Interviewer: How does a small helical binder grip a surface where oily side chains lie among charged ones, covering the first while finding partners for the second? That is the problem posed by this site on nucleoside 2-deoxyribosyltransferase from Hypocreales.

The target sequence is: MSASIVLAPERPAPDSGSRKAIFLAGTTSPTGEPDWRLTLTDALSNFPITIYNPKRNDWDAIWKEDFSDDRWAEQVQWELEMQDKADIVVVFLHGVSPAPISLLELGLCVKSGRAIVCALEGYTKRGNVEAVCRRYGAKLVSLEKDLIDAVIERLSQL

The starting binder is: GESMEDLYLRWLAKFYLYMKKKGKPMKDTPVMEAMQEFRDFAAANGVSKKDTDELVENYLLTFLN

Predicted complex (target, then binder):
Amino acid sequence: MSASIVLAPERPAPDSGSRKAIFLAGTTSPTGEPDWRLTLTDALSNFPITIYNPKRNDWDAIWKEDFSDDRWAEQVQWELEMQDKADIVVVFLHGVSPAPISLLELGLCVKSGRAIVCALEGYTKRGNVEAVCRRYGAKLVSLEKDLIDAVIERLSQL
Amino acid sequence: GESMEDLYLRWLAKFYLYMKKKGKPMKDTPVMEAMQEFRDFAAANGVSKKDTDELVENYLLTFLN
Repeated sequence: MSASIVLAPERPAPDSGSRKAIFLAGTTSPTGEPDWRLTLTDALSNFPITIYNPKRNDWDAIWKEDFSDDRWAEQVQWELEMQDKADIVVVFLHGVSPAPISLLELGLCVKSGRAIVCALEGYTKRGNVEAVCRRYGAKLVSLEKDLIDAVIERLSQL
Repeated sequence: GESMEDLYLRWLAKFYLYMKKKGKPMKDTPVMEAMQEFRDFAAANGVSKKDTDELVENYLLTFLN
């Protein structure tokens, strides 16, 4: 039994909808370190879950970021739909960028109890993220290794 | 209710954390020892023998490479 990875813009098979699912929100900018989405996916690879990964290799900076561009629209609609379906929304925040869309996504999911947040020490708005997590009872960690453990702990409670 | 796959996910996750905490991460534990540890762990936590046997025989063995 191994994790199934659904990479944007692919959709999960119709008969796989019973598996617990995790959405990987957060920093997409290069950090000079291994890709956190791949690190977390590898750590979870032997669990019978579905992982929704929005970070596709064929994203193109030429795309307009509005609904006049069908490629962008497809991606954003996929992201919103998969976030709505996920049992866990992971939000990883690295100091290399402000990640405004990741903060928006945190706000959409935090009240439903599905958010697990890793905000590294260098993330500029870490204090606001902490305030939100305290208010709504979301798990917040400061280290990538602790994020892995927090996700597995949540899987143990589903 | 709960499917056997969901039951497996929950108890595999609990067991993974338990073994890590005791310094015997599953990847470093011999298969027969891990299976016995899982049976003891599941029993101590109130998992029925029927469910424990199915989890070990039909799921855990495929995880322990």

Designer: All the structures and outcomes here come from computation, not experiment. The binder's first helix lies across the target's Phe47, Pro48 and Ile49, in a loop, and Ile152, Leu155 and Ser156, in a helix. Binder Glu5 forms a salt bridge with target Arg19, and binder Lys20 with target Asp149. The third helix reaches the target's Met1 and Asn46.

Interviewer: I only have budget for mutants that improve predicted binding. Does p.Ala13Asn+p.Phe63Leu qualify?

Designer: It doesn't; predicted binding falls far below the start, with no reliable pose. Binder Ala13 nestles against target Leu155 and Ser156, where a larger, polar asparagine may fit badly. Binder Phe63 also gives up the ring that rests on target Asn46, so either swap could be responsible.

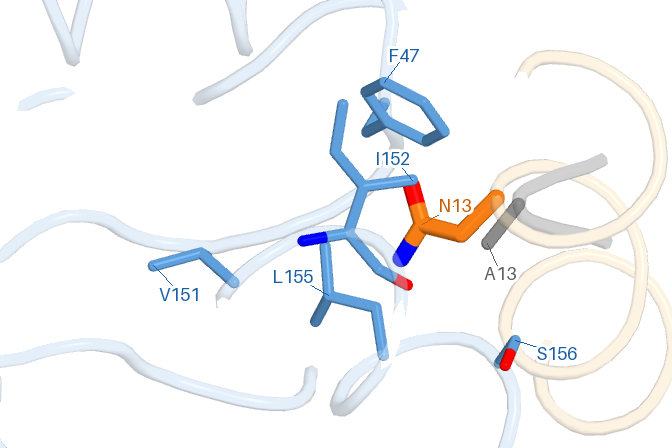
The p.Ala13Asn swap, laid onto the earlier pose near target Ile152, Leu155 and Ser156, with the old side chain gray, the new one orange and target residues blue. Here and below, any dashes link polar atoms that lie close in one sampled model; a bond that most other predictions lack is treated as absent in the text.

Interviewer: Comment on whether p.Glu5Ile+p.Leu9Glu+p.Lys20Arg favours or disfavours binding.

Designer: It strongly disfavours predicted binding, and the complex has no dependable arrangement. Binder Leu9 sits among target Lys20, Phe47, Pro48, Ile49 and Leu155, and burying a carboxylate in such oily company is probably costly. Isoleucine also cannot keep the salt bridge to target Arg19, while arginine preserves the charge at binder position 20.

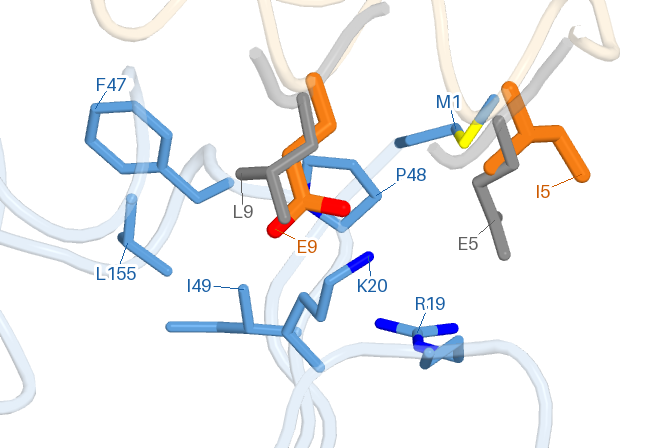
The p.Leu9Glu and p.Glu5Ile swaps with target Arg19, Phe47, Pro48 and Leu155.

Interviewer: Any binding penalty from p.Glu5Trp+p.Lys14Tyr?

Designer: Yes, a large predicted penalty. Binder Trp5 keeps contact with target Met1 but loses Pro48 and the Arg19 salt bridge. Binder Tyr14 only grazes target Ser156, whose backbone the lysine hydrogen-bonds. A new bridge from binder Asp6 to target Lys20 apparently cannot make up for those losses.

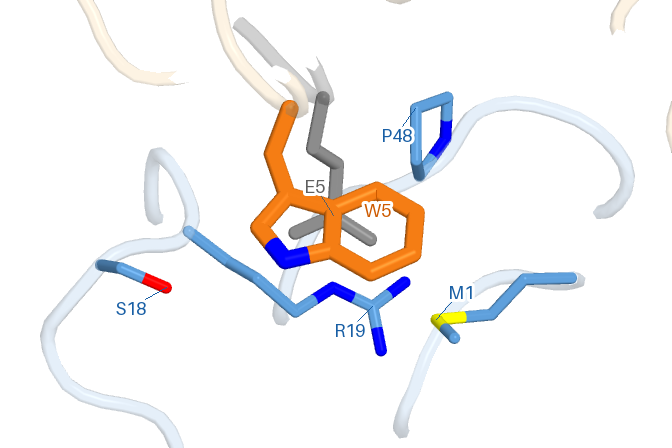
The p.Glu5Trp swap with target Met1, Arg19 and Pro48.

Interviewer: Does p.Arg10His+p.Tyr16Met+p.Tyr59Val earn a place in my budget?

Designer: It doesn't; computed binding drops sharply. Binder Met16 keeps target Phe47 but lets go of Ile152, and the short Val59 no longer reaches target Met1. Binder His10 hydrogen-bonds to the backbone of target Ser156, but binder Lys14 stops doing so. Some packing appears elsewhere, yet removing both tyrosine rings may cost more.

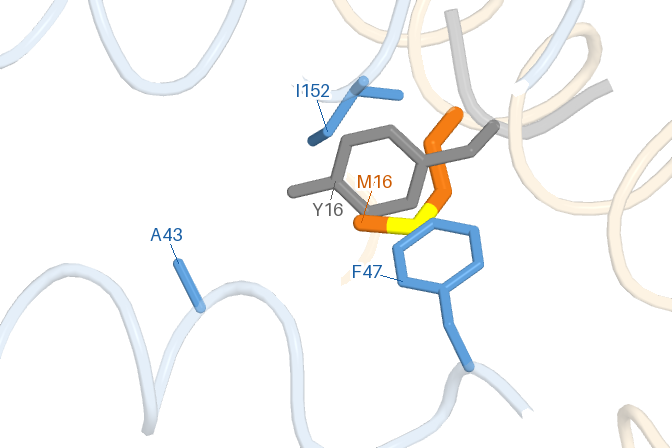
The p.Tyr16Met swap with target Ala43, Phe47 and Ile152.

Interviewer: Does p.Ala13Gly+p.Lys20His favour or disfavour binding?

Designer: It disfavours it heavily in the model. Without its methyl group, binder residue 13 loses target Leu155 and merely brushes Phe47, Ile152 and Ser156; glycine also tends to loosen helices. Binder His20, shorter and mostly neutral, drops the salt bridge to target Asp149, and binder Lys14 comes away from target Ser156.

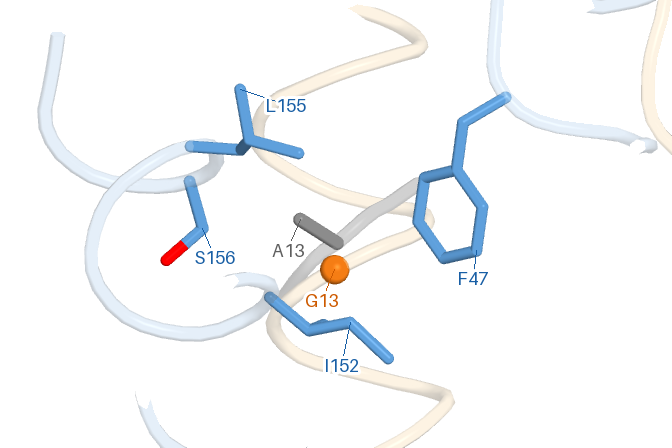
The p.Ala13Gly swap with target Phe47, Ile152, Leu155 and Ser156.

Interviewer: Is there a penalty for p.Leu9Phe+p.Leu17Thr?

Designer: Yes, a steep predicted one, and no trustworthy pose emerges. Phenylalanine keeps binder position 9 oily, but its rigid ring may not fit the leucine's space. At binder position 17, threonine offers less surface to target Ile152 and Glu153 and suits a helix less well. The two effects can't be separated.

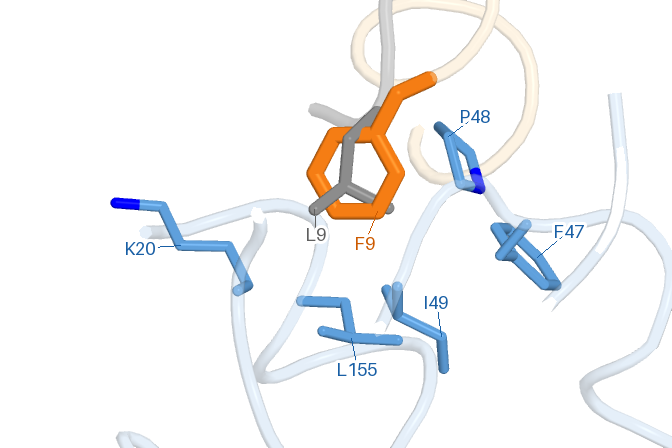
The p.Leu9Phe swap with target Phe47, Pro48, Ile49 and Leu155.

Interviewer: Would p.Glu5Gln+p.Ala13Tyr+p.Lys14Arg qualify for funding?

Designer: It wouldn't; expected binding is far lower, and the binder's placement is uncertain. A tyrosine at binder position 13 plausibly props the helix away from target Leu155 and Ser156. Binder Gln5 also lacks the charge that pairs with target Arg19, while Arg14 keeps the charge of the lysine it replaces.

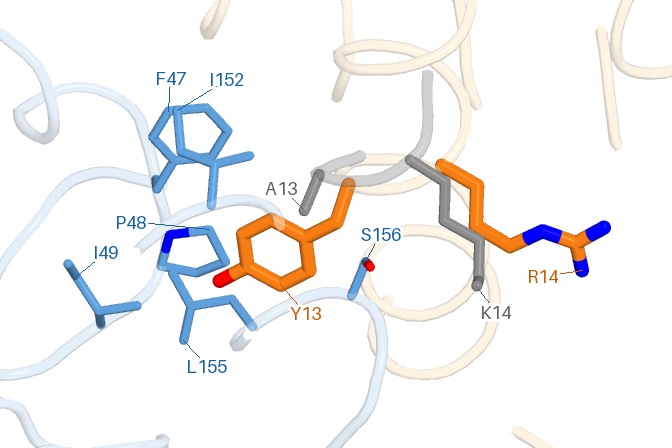
The p.Ala13Tyr and p.Lys14Arg swaps with target Phe47, Ile152, Leu155 and Ser156.

Interviewer: Which way does p.Arg10Trp+p.Tyr16Met push binding?

Designer: It strongly disfavours predicted binding, again without a credible pose. Binder Arg10 lies against target Ser156, where a bulky indole may be awkward. Both mutants carrying Met16 fare badly, hinting that the binder's tyrosine is useful against target Phe47 and Ile152, though neither isolates it. The start remains the best design so far.

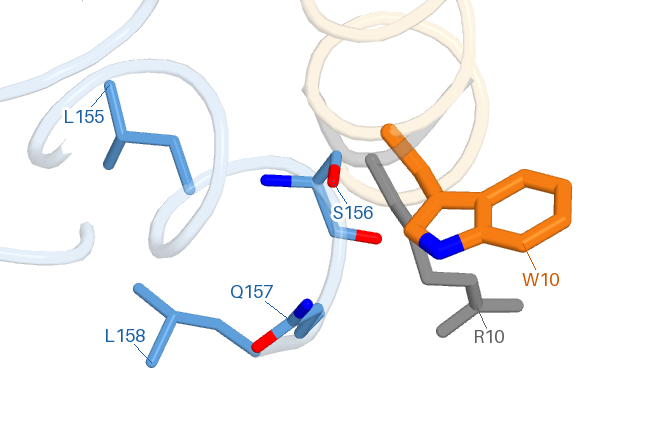
The p.Arg10Trp swap with target Leu155, Ser156, Gln157 and Leu158.

Interviewer: Any binding penalty from p.Leu17Phe+p.Pro25Glu+p.Ala43Val?

Designer: None; it's a predicted bonus, and all three swaps are carried forward. Binder Phe17 keeps the leucine's contacts with target Ile152 and Glu153 and extends to Asp149. Binder Tyr16 leaves target Phe47 and hydrogen-bonds to Asp149, while binder Lys14 loses its hold on target Ser156. The broader ring is a plausible contributor, but binder residues 25, in a loop, and 43, in the second helix, could act through the fold despite making no lasting target contact.

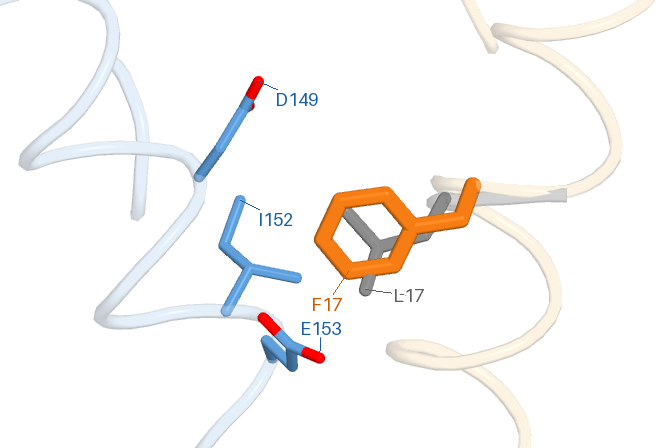
The p.Leu17Phe swap with target Asp149, Ile152 and Glu153.

Interviewer: Building on that design, does p.Trp11Tyr+p.Leu61Ala make my budget?

Designer: It qualifies; predicted binding rises greatly, making this the best design so far. Binder residue 11 has no stable target contact before or after, and Ala61 only skims target Met1. Elsewhere, binder Glu5 now packs against target Arg19, and binder Thr62 against target Asn46. Smaller side chains may let the helices settle differently, but the contacts hardly explain so large a gain.

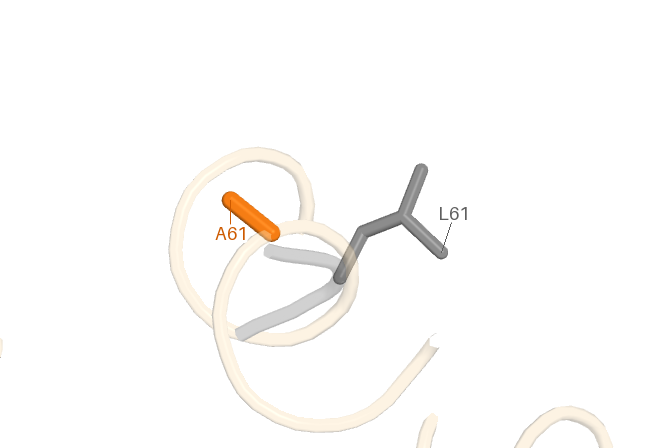
The p.Leu61Ala swap, with the old binder laid onto the new pose and no target residue near enough to draw.

Interviewer: Comment on whether p.Glu5Ile+p.Lys20Asn+p.Ala61Gly favours or disfavours binding.

Designer: It disfavours predicted binding relative to the best design so far. Binder Ile5 lies against target Met1, Arg19 and Pro48 but cannot pair charges, and binder Asn20 loses target Asp149. Binder Gly61 makes no lasting contact. Neighbouring Thr62 loses its hydrogen bond to the backbone of target Met1 and its contact with Asn46. New packing around the target's N-terminus seems a poor trade for the salt bridges.

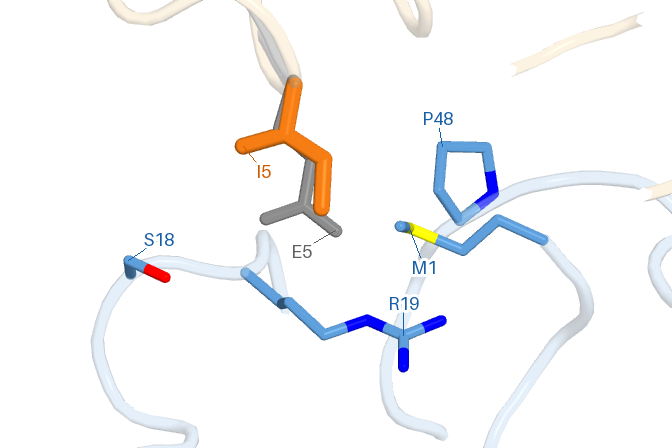
The p.Glu5Ile swap with target Met1, Arg19 and Pro48.

Interviewer: Does p.Glu5Lys+p.Tyr8Asp+p.Leu9Arg carry a penalty?

Designer: Yes, a severe one in the prediction, with no convincing pose. Binder Lys5 would face the like charge of target Arg19, Asp8 removes the ring resting on target Pro48, and Arg9 brings charge into the oily patch. Any of these could unseat the helix.

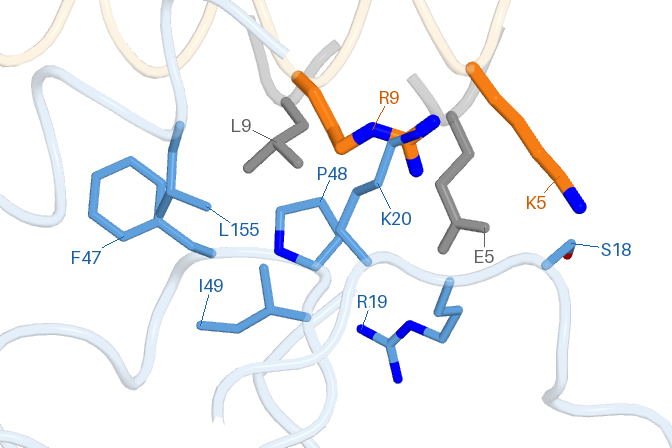
The p.Leu9Arg and p.Glu5Lys swaps, laid onto the earlier pose near target Arg19, Phe47, Pro48 and Leu155.

Interviewer: Should I spend on p.Glu5Lys+p.Thr62Asn+p.Phe63Trp?

Designer: No; modelled binding goes down. Binder Lys5 abandons target Arg19 and Pro48, barely reaching Met1 and Ser18. Binder Asn62 trades the hydrogen bond to target Met1 for ones to the Ser2 backbone and Asn46, and binder Trp63 still rests on Asn46. With the third helix still engaged, the charge reversal is the likeliest cause.

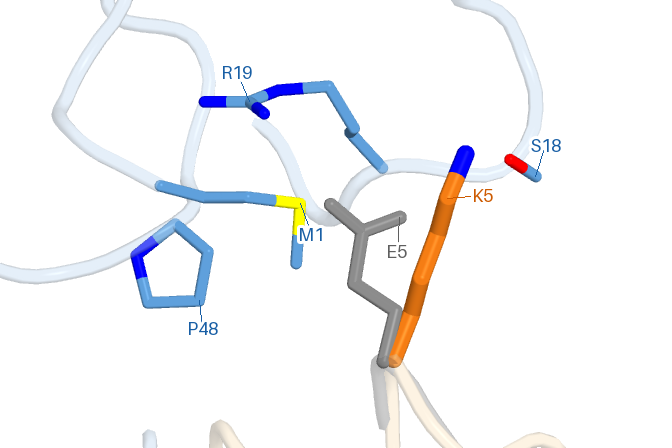
The p.Glu5Lys swap with target Met1, Ser18, Arg19 and Pro48.

Interviewer: Is p.Leu9Ile+p.Phe63Leu favourable or unfavourable?

Designer: Very unfavourable for predicted binding. Binder Ile9 keeps target Pro48 and Leu155 but loses Lys20, Phe47 and Ile49, perhaps because branching nearer the backbone shortens its reach. Binder Leu63 scarcely meets target Asn46. The first helix appears to shift, with binder Tyr8 and Leu12 picking up Asn46 and Ala13 trading target Leu155 for Phe47.

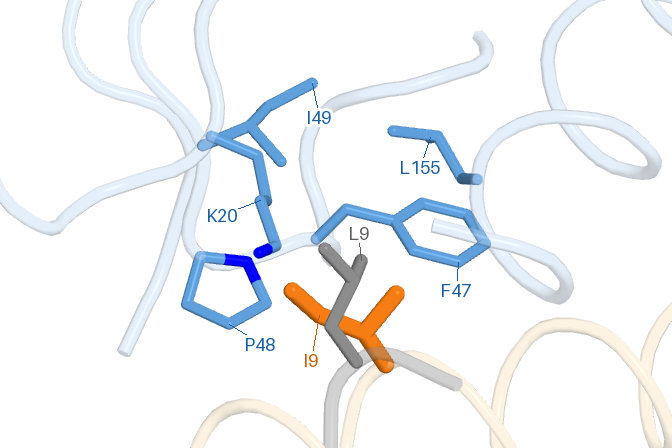
The p.Leu9Ile swap with target Lys20, Phe47, Pro48, Ile49 and Leu155.

Interviewer: Any penalty from p.Arg10Glu+p.Lys14Glu+p.Phe63Leu?

Designer: Yes, a predicted penalty. Neither new glutamate holds target Ser156, which binder Arg10 rests on and Lys14 brushes. They also add negative charge near an acidic target helix, which may be unwelcome. Binder Leu63 again has little contact with target Asn46, and binder Leu9 and Ala13 lose target Ile49 and Leu155, respectively.

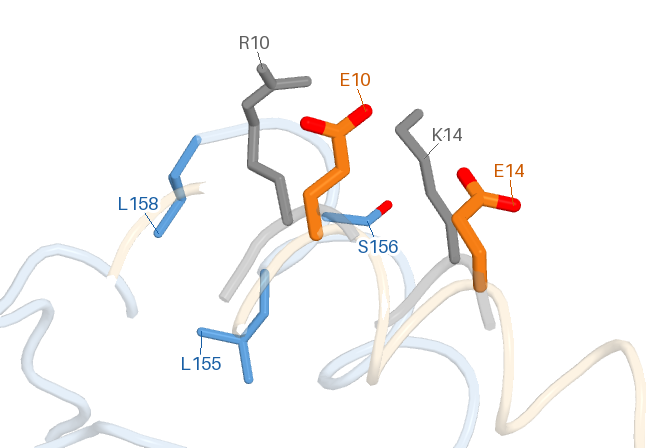
The p.Arg10Glu and p.Lys14Glu swaps with target Leu155, Ser156 and Leu158.

Interviewer: Does p.Leu9Asn+p.Phe63Leu qualify for my budget?

Designer: It doesn't; computed binding falls a long way. Polar Asn9 on the binder retains only target Pro48, Leu63 just grazes target Asn46, and the salt bridge from binder Glu5 to target Arg19 breaks. The preceding mutant shares Leu63 but keeps Leu9 and suffers less, which points toward position 9 without proving it.

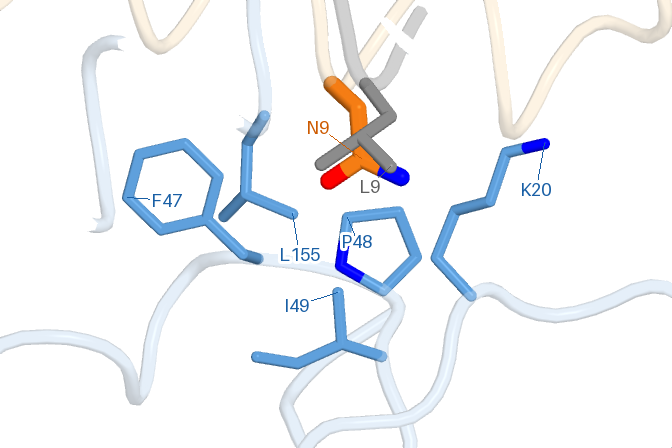
The p.Leu9Asn swap with target Lys20, Phe47, Pro48, Ile49 and Leu155.

Interviewer: Which design is best overall?

Designer: The one carrying p.Trp11Tyr+p.Leu17Phe+p.Pro25Glu+p.Ala43Val+p.Leu61Ala. It is predicted to bind far better than the start, with a confidently modelled interface.

Its sequence is: GESMEDLYLRYLAKFYFYMKKKGKEMKDTPVMEAMQEFRDFAVANGVSKKDTDELVENYLATFLN

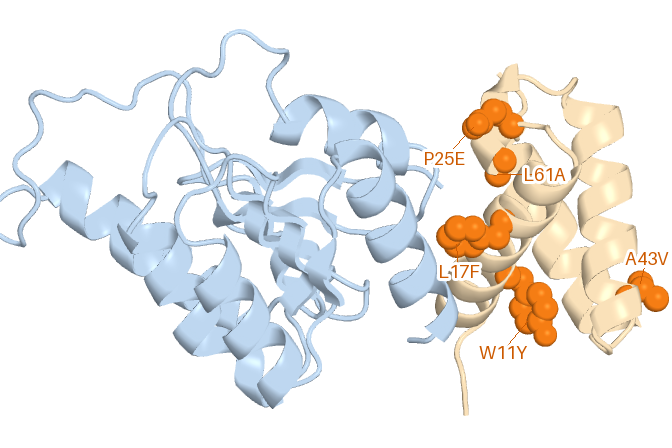
The whole final complex, with the target pale blue, the binder pale orange and side chains that differ from the start as orange spheres.

Interviewer: What does this target want from a binder?

Designer: The predictions favour leucine at binder position 9, in the patch around target Phe47, Ile49 and Leu155, flanked by Tyr8 on target Pro48, Leu12 on Phe47 and a small alanine at 13 against Leu155 and Ser156. They favour aromatic rings at binder positions 16 and 17 over target Ile152, with Tyr16 hydrogen-bonding to target Asp149. Complementary charges bracket this core: binder Glu5 for target Arg19, and binder Lys20 for target Asp149. Binder Arg10 covers target Ser156, while Thr62 and Phe63 hold the region of target Met1 and Asn46. Smaller residues at binder positions 11 and 61 are favoured as a pair.

Since the swaps always come in groups, each preference is an inference. The predictions argue against charge, polarity or a different shape at binder position 9, bulk or glycine at 13, acids at 10 and 14, losing the rings at 16 and 63, and giving up either salt bridge.